User: The target is the sulfur carrier protein ThiS from Bacillaceae, possibly one domain of it, and the binder is an 81-residue minibinder.
Target sequence: MKVTLNGESVQLPEHITFVSDVLKHYNIHEKIVVVEVNGKILSRLEHENTRLADNDRIEIVHFVGGG
Starting binder, the first running best: QEIVYPGNVSDPRALRIARLLERALPYILEEILEEFGLDPSEKDEYEVVFVVEEEGGEERYYLDLVKDGEVVRIEIRPVSQ

This is the structural model for those sequences.
């Protein structure tokens, strides 16, 4: 699956189906994460229920404490 | 809630993050405050500052939460390859 992630074209493994699969793929475990898919900000509950498709535009940032 | 930019944010990567934060912040600010030990009921009392710093040729991104002269700095990490 080919998508745009944070402005860059990336090839995701074919087993990736949901937004939550992407977070797991990148080892994102922080409680506070912002995800936008095709211009829509997703709530945490939507991560497990939002399916990804080829050419989706995905923005993901996470917040790391202890600065 | 409005994000303050202490300098010019002209880099395309920083602008991308800033736009995302501006859209997301109303939905997540209380969770951010709670996660970092601050009172979410006081969200309107905080100044939220997006900071870009360059370290060794790489940019670092921060969200500074400012209240009563005290600053809590949170690092923002975009997902990268």
């Amino acid at each position: 699956m080919k998508v745009t992630l944070n402005g860059e074209s990336v090839q995701l493994p074919e087993h990736i189906t949901f937004v939550s699969d992407v977070l797991k793929h990148y080892n994102i475990h922080e409680k506070i994460v912002v995800v936008e898919v095709n211009g829509k900000i997703l709530s945490r509950l939507e991560h497990e229920n939002t399916r990804l498709a080829d050419n989706d535009r995905i923005e993901i940032v996470h917040f790391v404490g202890g600065g | 809630q409005e994000i303050v930019y202490p300098g010019n944010v002209s880099d395309p990567r920083a602008l991308r993050i800033a736009r995302l934060l501006e859209r997301a912040l109303p939905y997540i600010l209380e969770e951010i405050l709670e996660e970092f030990g601050l009172d979410p009921s006081e969200k309107d009392e905080y100044e939220v500052v997006f900071v870009v710093e360059e370290e060794g040729g790489e940019e670092r991104y921060y969200l500074d939460l400012v209240k009563d002269g005290e600053v809590v700095r949170i690092e923002i990490r975009p997902v990268s390859q």
The structures here are computed, and so is every verdict on binding, which rests on how a structure prediction model scored the interface; nothing was measured.
The first candidate carries Leu20Asn, Val79Trp and Ser80Phe. Leu20, on the binder's first helix, lies against the target's Val34, Glu36, Glu59 and Val61. Val79, in the C-terminal loop, touches Leu5, Tyr26, Ile28 and Ile60, and its backbone hydrogen-bonds to Asn6 and Ile60. Ser80 only grazes Tyr26. Any binding benefit from the three together?

Model: None; the trio is predicted to be a large liability, so the starting design remains the running best. Asn20 keeps only Glu59. Trp79 meets Leu5, Asn6 and Tyr26 but loses Ile60 and both backbone hydrogen bonds, and Phe80 finds no steady contact. A polar Asn probably suits the greasy Val34 and Val61 poorly, though the three replacements can't be separated.

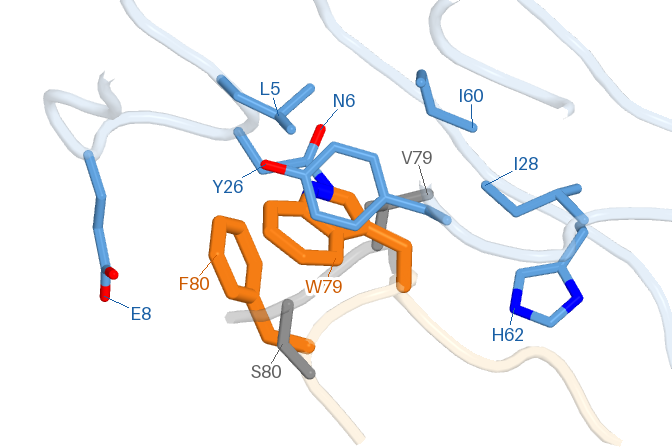
Val79Trp and Ser80Phe near the target's Leu5, Asn6, Tyr26 and Ile60, with the old side chains in gray, the new ones in orange and the target's residues in blue. Throughout, dashed lines are the polar contacts of just the one model drawn; the description keeps to bonds found in a majority of the models.

User: Next is Gln1Pro, at the binder's N-terminus, where Gln1 has no steady contact with the target. Good or bad for binding?

Model: Neither, by prediction: it scores about the same, and the running best stays. Pro1 touches nothing on the target either, which probably explains the flat result. The one shift is elsewhere, where the binder's Ile28 now reaches the target's Val34.

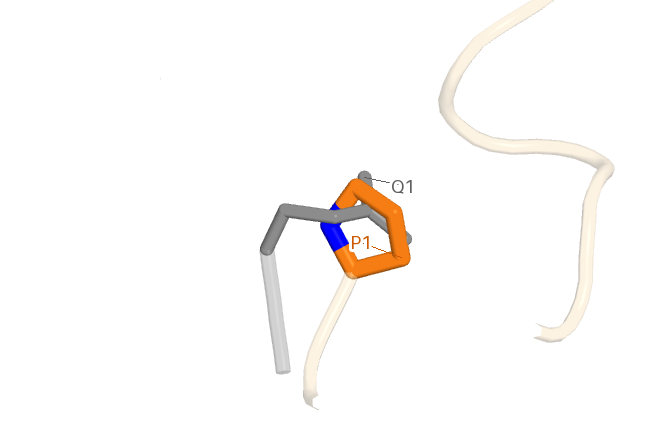
Gln1Pro at the binder's N-terminus, with no target residue close enough to be drawn.

User: Glu58Arg swaps a negative side chain for a positive one on the binder's second strand. Glu58 makes no steady contact. Tell me plainly whether it helps or harms the binder's binding.

Model: Neither, really; predicted binding is about the same, and the running best is unchanged. Arg58 stays clear of the target too. Elsewhere the binder's Arg19 gains a salt bridge with the target's Glu36, Glu31 touches Ile32 and Gln81 touches Glu8. A charge reversal this far from the target probably has little to act on, and those extra contacts bring no predicted gain.

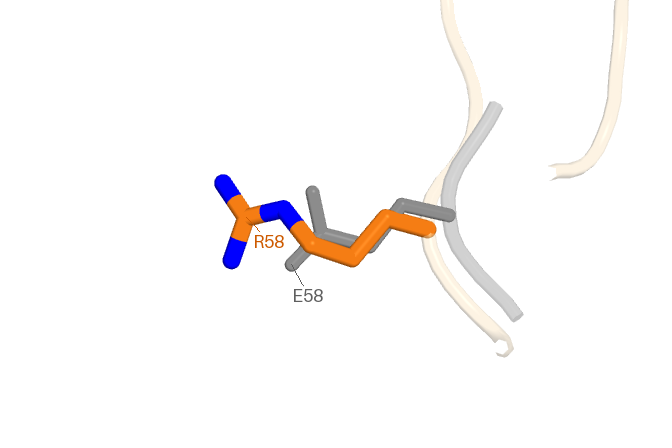
Glu58Arg on the binder's second strand, with no target residue close enough to be drawn.

User: Now Pro78Phe, at the end of the binder's third strand. Pro78 lightly brushes the target's Asn6, Ile60 and Val61. Is this binder a worse binder after the replacement than the running best is?

Model: Yes, it is predicted to bind worse, and the running best holds. Phe78 actually sits more firmly against Asn6 and Val61, and the binder's Arg19 gains a salt bridge with Glu36. But neighboring Val79 loses the target's Leu5. The large ring may crowd this edge, although the contacts alone don't settle it.

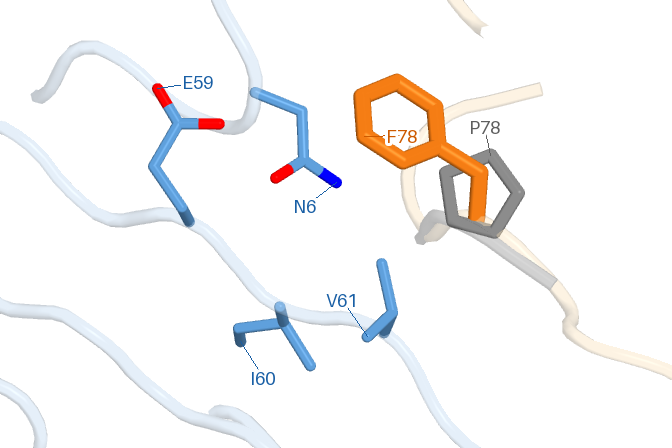
Pro78Phe beside the target's Asn6, Glu59, Ile60 and Val61.

User: The next candidate returns to Pro78 with Pro78Met, and adds Glu35Asp and Gln81Arg. Glu35, late in the first helix, contacts the target's Lys31 and Ile32; Gln81, at the C-terminus, grazes Glu8. Does the set compromise recognition of the target?

Model: No, recognition is predicted to be essentially unaffected, and the running best stays. Asp35 keeps Ile32 but drops Lys31, Met78 rests on Asn6, and the backbone of Arg81 hydrogen-bonds to Tyr26. The binder's Arg16 and Arg19 gain polar contacts with Asn6 and Glu36, while Phe36 loses Val64. Gains and losses may simply cancel; nothing isolates one replacement.

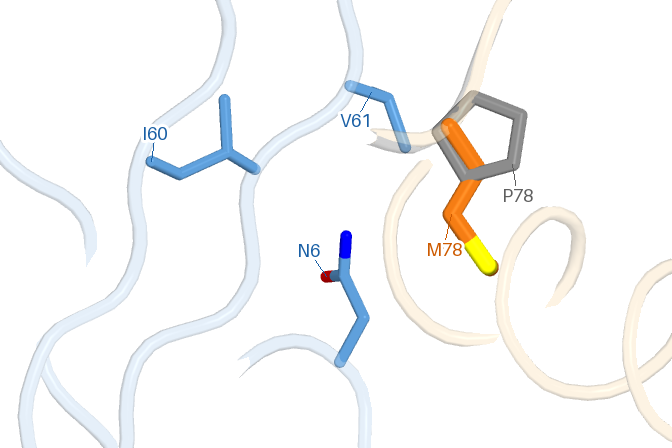
Pro78Met beside the target's Asn6, Ile60 and Val61.

User: Back to Leu20 on the first helix, which lies against the target's Val34, Glu36, Glu59 and Val61. This time it is Leu20Ile alone. Any binding benefit?

Model: No, it is a predicted liability, and the running best stays. Ile20 holds Val34 and Glu59 but loses Glu36 and Val61, and the binder's Ile76 also loses Val61. Ile is as greasy as Leu, so the likely problem is its different shape, which seems to fill this spot less well.

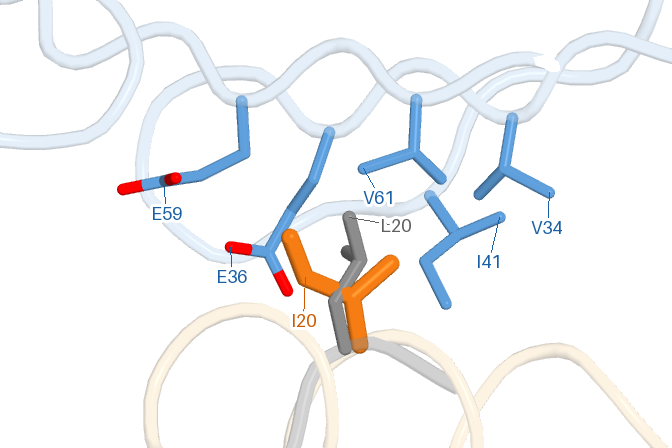
Leu20Ile near the target's Val34, Glu36, Ile41, Glu59 and Val61.

User: Ile76Asn is next. Ile76, on the binder's third strand, sits against the target's Val61 and Phe63. Good or bad for binding?

Model: Bad, by prediction, and the running best is kept. Asn76 still touches both Val61 and Phe63, so contact isn't what it lacks; a polar side chain is probably a poor partner for two greasy ones. Around it, the binder's Leu20 trades Glu59 and Val61 for Ile41, and Arg16 loses Asn6. New contacts from Glu31 to Ile32 and from Leu63 to Phe63 don't rescue the prediction.

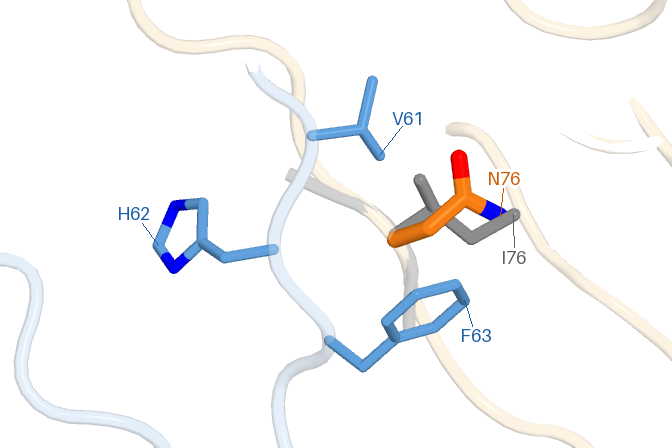
Ile76Asn near the target's Val61, His62 and Phe63.

User: What about something larger at position 20? Leu20Phe puts an aromatic ring where Leu20 meets Val34, Glu36, Glu59 and Val61. Tell me plainly whether it helps or harms the binder's binding.

Model: It harms it, by prediction, so Leu20 stays in the running best. Phe20 keeps all four contacts. However, the binder's Arg23 loses both its touch on Ile41 and its side chain's hydrogen bond to the backbone of Gly39. The bulkier ring probably disturbs its neighbors, and new contacts from Arg16, Tyr27 and Glu31 don't make up for it in the prediction.

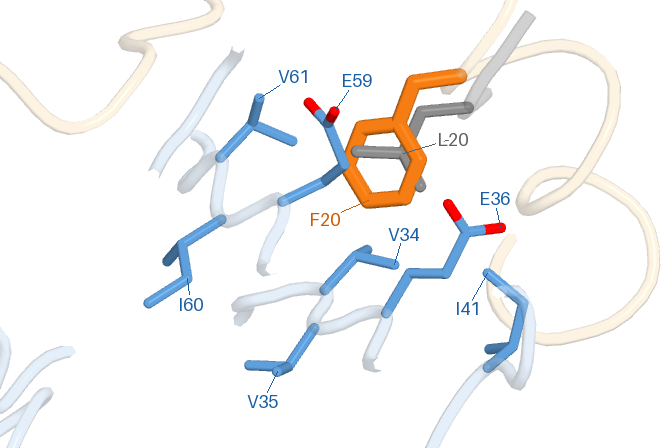
Leu20Phe near the target's Val34, Glu36, Ile41, Glu59 and Val61.

User: On the third strand, Arg77Ile replaces a charged side chain with a greasy one. Arg77 lies against the target's His62 and Val64, and its backbone pairs with that of His62. Is this binder a worse binder after the replacement than the running best is?

Model: No, it is predicted to bind better, and it becomes the new running best. Ile77 keeps the backbone pairing and both neighbors. The binder's Arg73 also gains a backbone pairing with Gly66, while Val79 loses Leu5. A greasy side chain likely suits Val64 better than a charged one does.

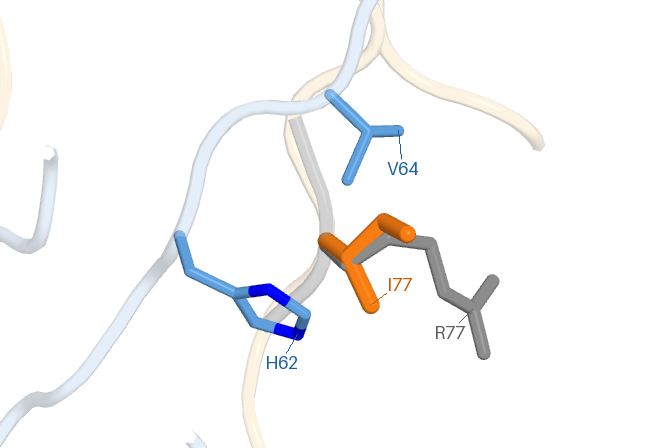
Arg77Ile beside the target's His62 and Val64.

User: Building on Ile77, the next candidate adds Val4Lys, Ile32Leu and Ile76Val. Val4, in the N-terminal loop, has no steady contact. The binder's Ile32, on the first helix, touches the target's Ile32 and Phe63, and Ile76 touches Val61 and Phe63. Does the set compromise recognition of the target?

Model: No, recognition is predicted to improve, and all three replacements are carried forward. Yet the listed contacts don't change: Lys4 stays off the target, while Leu32 and Val76 keep the same partners as before. Both interface swaps stay greasy, which fits their surroundings, but the contacts don't explain the gain or show which replacement brings it.

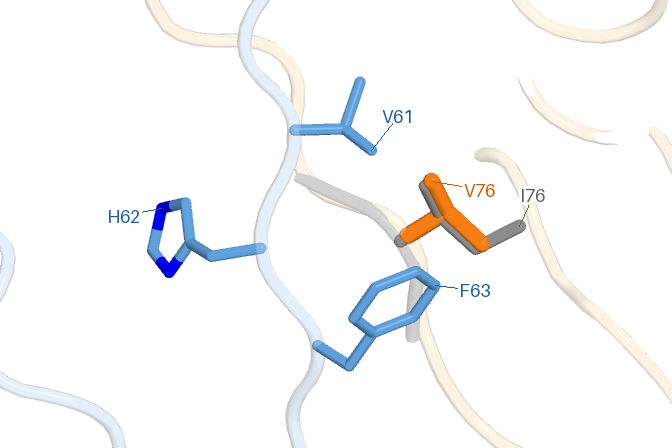
Ile76Val near the target's Val61, His62 and Phe63.

User: From that new running best, the next candidate carries Ile17Val, Leu32Gln and Leu33Met, all on the first helix. Leu32 touches the target's Ile32 and Phe63; Ile17 and Leu33 have no steady contact. Any binding benefit?

Model: Yes, a predicted benefit, and this becomes the running best. Gln32 gives up Phe63 but keeps the target's Ile32, and its side chain hydrogen-bonds to the backbone of Val33. Val17 and Met33 remain off the target. Nearby, the binder's Tyr27 gains Ser43 and Ala24 gains Ile41, while Ile28 loses Phe63. The new hydrogen bond is a plausible contributor, but the three replacements arrive together.

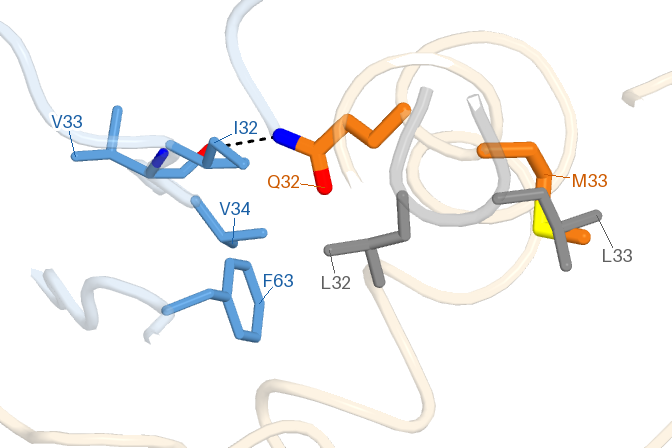
Leu32Gln and Leu33Met near the target's Ile32, Val33, Val34 and Phe63.

User: Arg16Tyr comes next, on the first helix. Arg16 lies against the target's Asn6, Gly7 and Glu59 and forms a salt bridge with Glu59. Good or bad for binding?

Model: Bad, by prediction; the running best keeps Arg16. Tyr16 touches the same three residues and hydrogen-bonds to Glu59 and to the backbone of Gly7. What it can't do is carry a positive charge to answer Glu59, which is the likely cost. The binder's Leu20 also loses Val34.

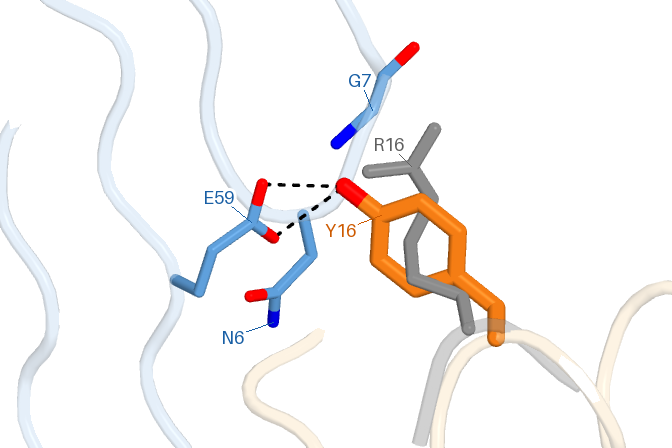
Arg16Tyr near the target's Asn6, Gly7 and Glu59.

User: Now three more on that helix: Arg13Lys, Ala24Glu and Glu35Leu. Arg13 has no steady contact, Ala24 nestles against the target's Val34 and Ile41, and Glu35 touches Ile32. Tell me plainly whether they help or harm the binder's binding.

Model: They harm it, and by a large predicted margin, so none is carried forward. Glu24 still lies against Val34 and Ile41, a greasy setting where a charge is probably unwelcome. Leu35 only skims Ile32 and Gly66, and Lys13 stays off the target. The binder's Tyr27 loses Ile41 and Ser43, while Arg19 gains a salt bridge with Glu36. No single replacement can be blamed with certainty.

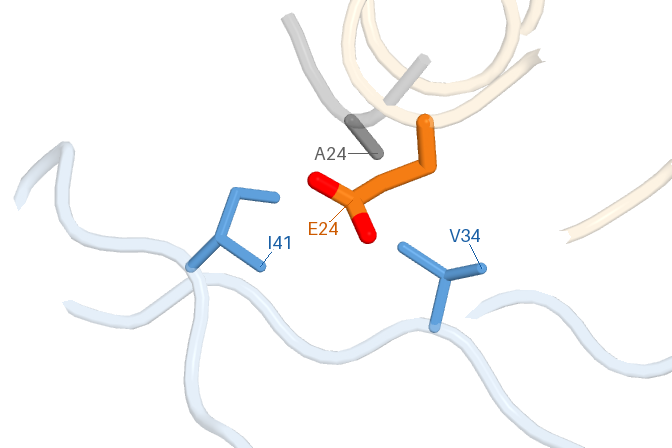
Ala24Glu beside the target's Val34 and Ile41.

User: The next candidate has Leu20Met, Leu21Ile and Tyr27Glu. Leu20 holds its four partners, Val34, Glu36, Glu59 and Val61; Leu21 sits on Phe63. Tyr27 touches Ile41 and Ser43, and its side chain hydrogen-bonds to the backbone of Arg44. Is this a worse binder than the running best?

Model: Yes, it is predicted to bind much worse, and the running best stands. Met20 reaches more residues, adding Val35, Ile41 and Ile60 while losing Glu36, and Ile21 keeps Phe63. Glu27, however, has no steady contact at all, and the binder's Arg16 drops Asn6 and Gly7. Losing the Tyr27 contacts is a likely part of the cost, though the replacements aren't separated.

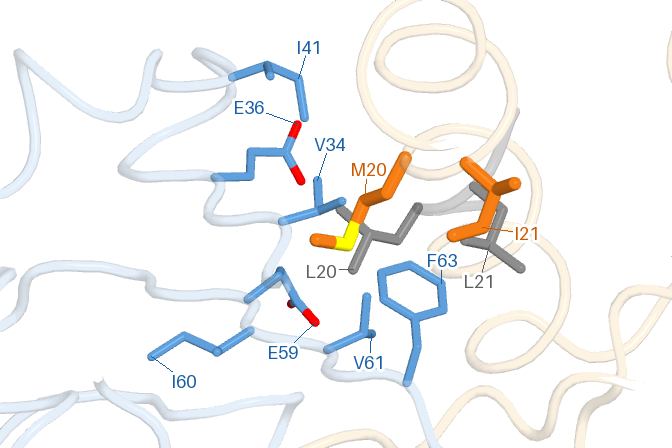
Leu20Met and Leu21Ile near the target's Val34, Glu36, Ile41, Val61 and Phe63.

User: Next are Leu63Ile, Ile74Leu and Ser80Glu. On the binder's strands, Leu63 grazes the target's Phe63 and Ile74 sits firmly on it; Ser80, in the loop, grazes Tyr26. Does this set compromise recognition of the target?

Model: No, recognition is predicted to be about the same, and the running best doesn't change. Ile63 loses its light touch, Leu74 moves from Phe63 to Gly65, and Glu80 still grazes Tyr26. The binder's Gln32 also loses the target's Ile32. Those losses might suggest harm, so the contacts don't explain the level result.

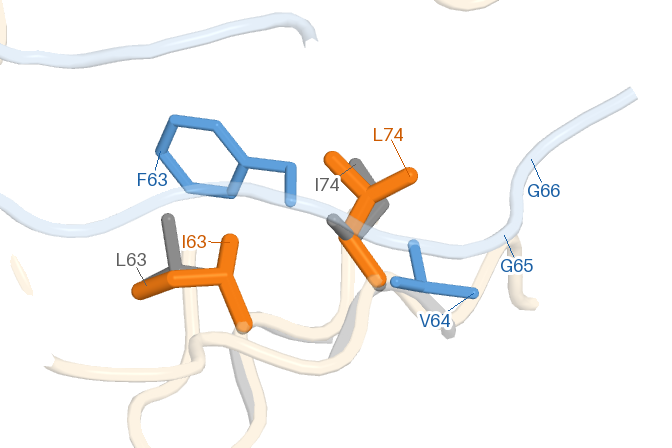
Ile74Leu and Leu63Ile near the target's Phe63, Val64, Gly65 and Gly66.

User: Another first-helix set: Arg16Lys, Leu20Glu and Tyr27Met. Arg16 has its salt bridge with Glu59 and touches Asn6 and Gly7, Leu20 meets Val34, Glu36, Glu59 and Val61, and Tyr27 meets Ile41, Ser43 and the backbone of Arg44. Any binding benefit?

Model: None; it is a large predicted liability, and the running best stays. Lys16 keeps the salt bridge but loses Asn6 and Gly7. Glu20 holds only Val34 and brings a negative charge close to the target's Glu36, a probable source of repulsion. Met27 keeps Ile41 and Ser43 without the hydrogen bond. The share of each replacement is unknown.

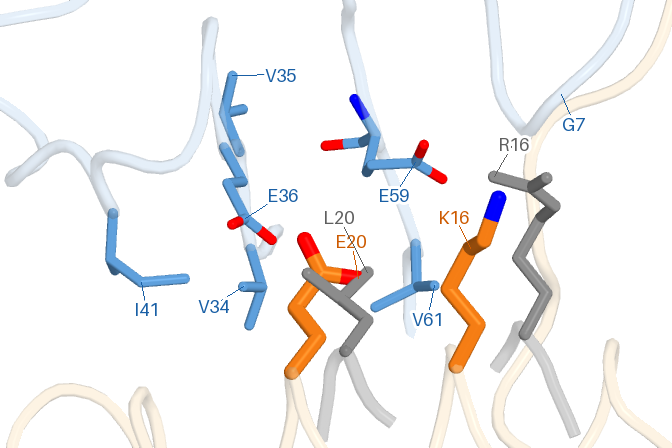
Leu20Glu and Arg16Lys near the target's Gly7, Val34, Glu36, Glu59 and Val61.

User: And Arg16Lys again, now with Glu35Arg and Gln81Pro? Arg16 has the same partners as before, Glu35 touches the target's Ile32, and Gln81 touches Val10. Good or bad for binding?

Model: Bad, with a large predicted loss, so the running best is kept. Lys16 retains only the salt bridge with Glu59. Arg35 still touches Ile32, and its side chain hydrogen-bonds to the backbone of Gly65; Pro81 touches Leu5, Glu8 and Val10. Meanwhile Ala24 loses Ile41 and Tyr27 loses Ser43. Reversing the charge at 35, near the target's Lys31, may hurt, but the contacts don't single out a cause.

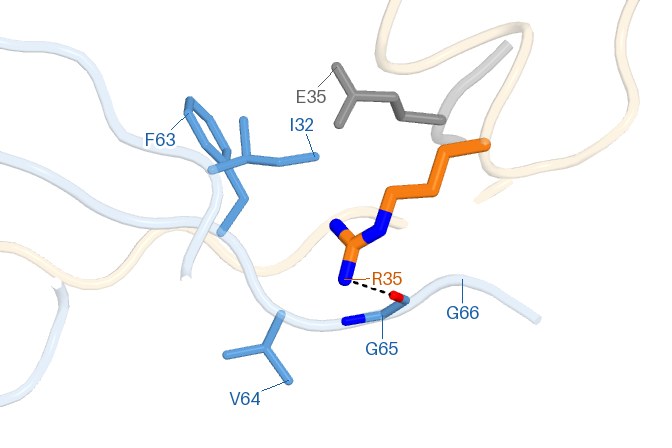
Glu35Arg near the target's Ile32, Phe63, Val64, Gly65 and Gly66.

User: So which design is the overall best, and what does it carry?

Model: It is the candidate that brought in Gln32, predicted to bind far better than the start. Relative to the starting design it has Val4Lys, Ile17Val, Ile32Gln, Leu33Met, Ile76Val and Arg77Ile.
Final binder: QEIKYPGNVSDPRALRVARLLERALPYILEEQMEEFGLDPSEKDEYEVVFVVEEEGGEERYYLDLVKDGEVVRIEVIPVSQ

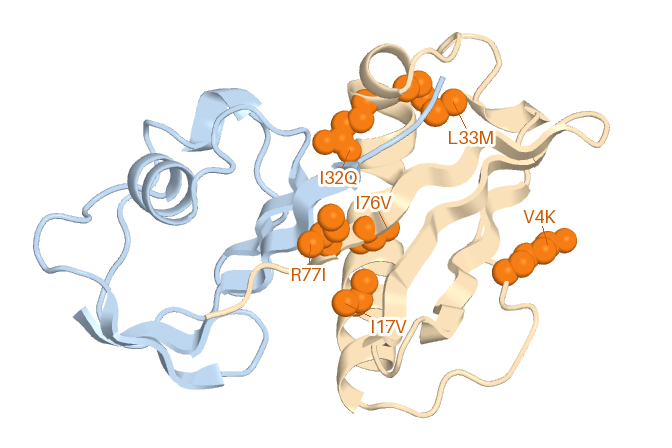
The whole final complex, with the target in pale blue, the binder in pale orange and the side chains that differ from the start as orange spheres.

User: What does this target want from a binder?

Model: The predictions favor a first helix with a greasy center and a positive charge beside it. Position 20 wants Leu, facing Val34 and Val61: Ile and Phe each score worse alone, and Asn, Met and Glu all appear in sets that score far worse. Position 16 wants Arg for Glu59. Tyr loses ground alone, and Lys occurs only in two poor sets, so the case against Lys is less certain.

Further along the helix, the predictions favor small Ala24 by Val34 and Ile41, and Tyr27 by Ile41, Ser43 and Arg44, though their replacements were tried only in groups. Position 32 accepts Gln, which can touch the target's Ile32 and hydrogen-bond to Val33. At 35 an acidic side chain looks safest: Asp sits in a neutral set, Leu and Arg in poor ones.

The third strand should keep its backbone pairing with His62, Val64 and Gly66. Position 76 wants a greasy side chain against Val61 and Phe63, with Asn predicted worse alone, and 77 favors Ile over Arg, the clearest single gain. At 78 a large aromatic is best avoided, and keeping Val79 looks prudent. Above all, avoid putting polar or negative side chains against the target's greasy patch, and expect little from changes that never reach the target, such as those at positions 1 and 58.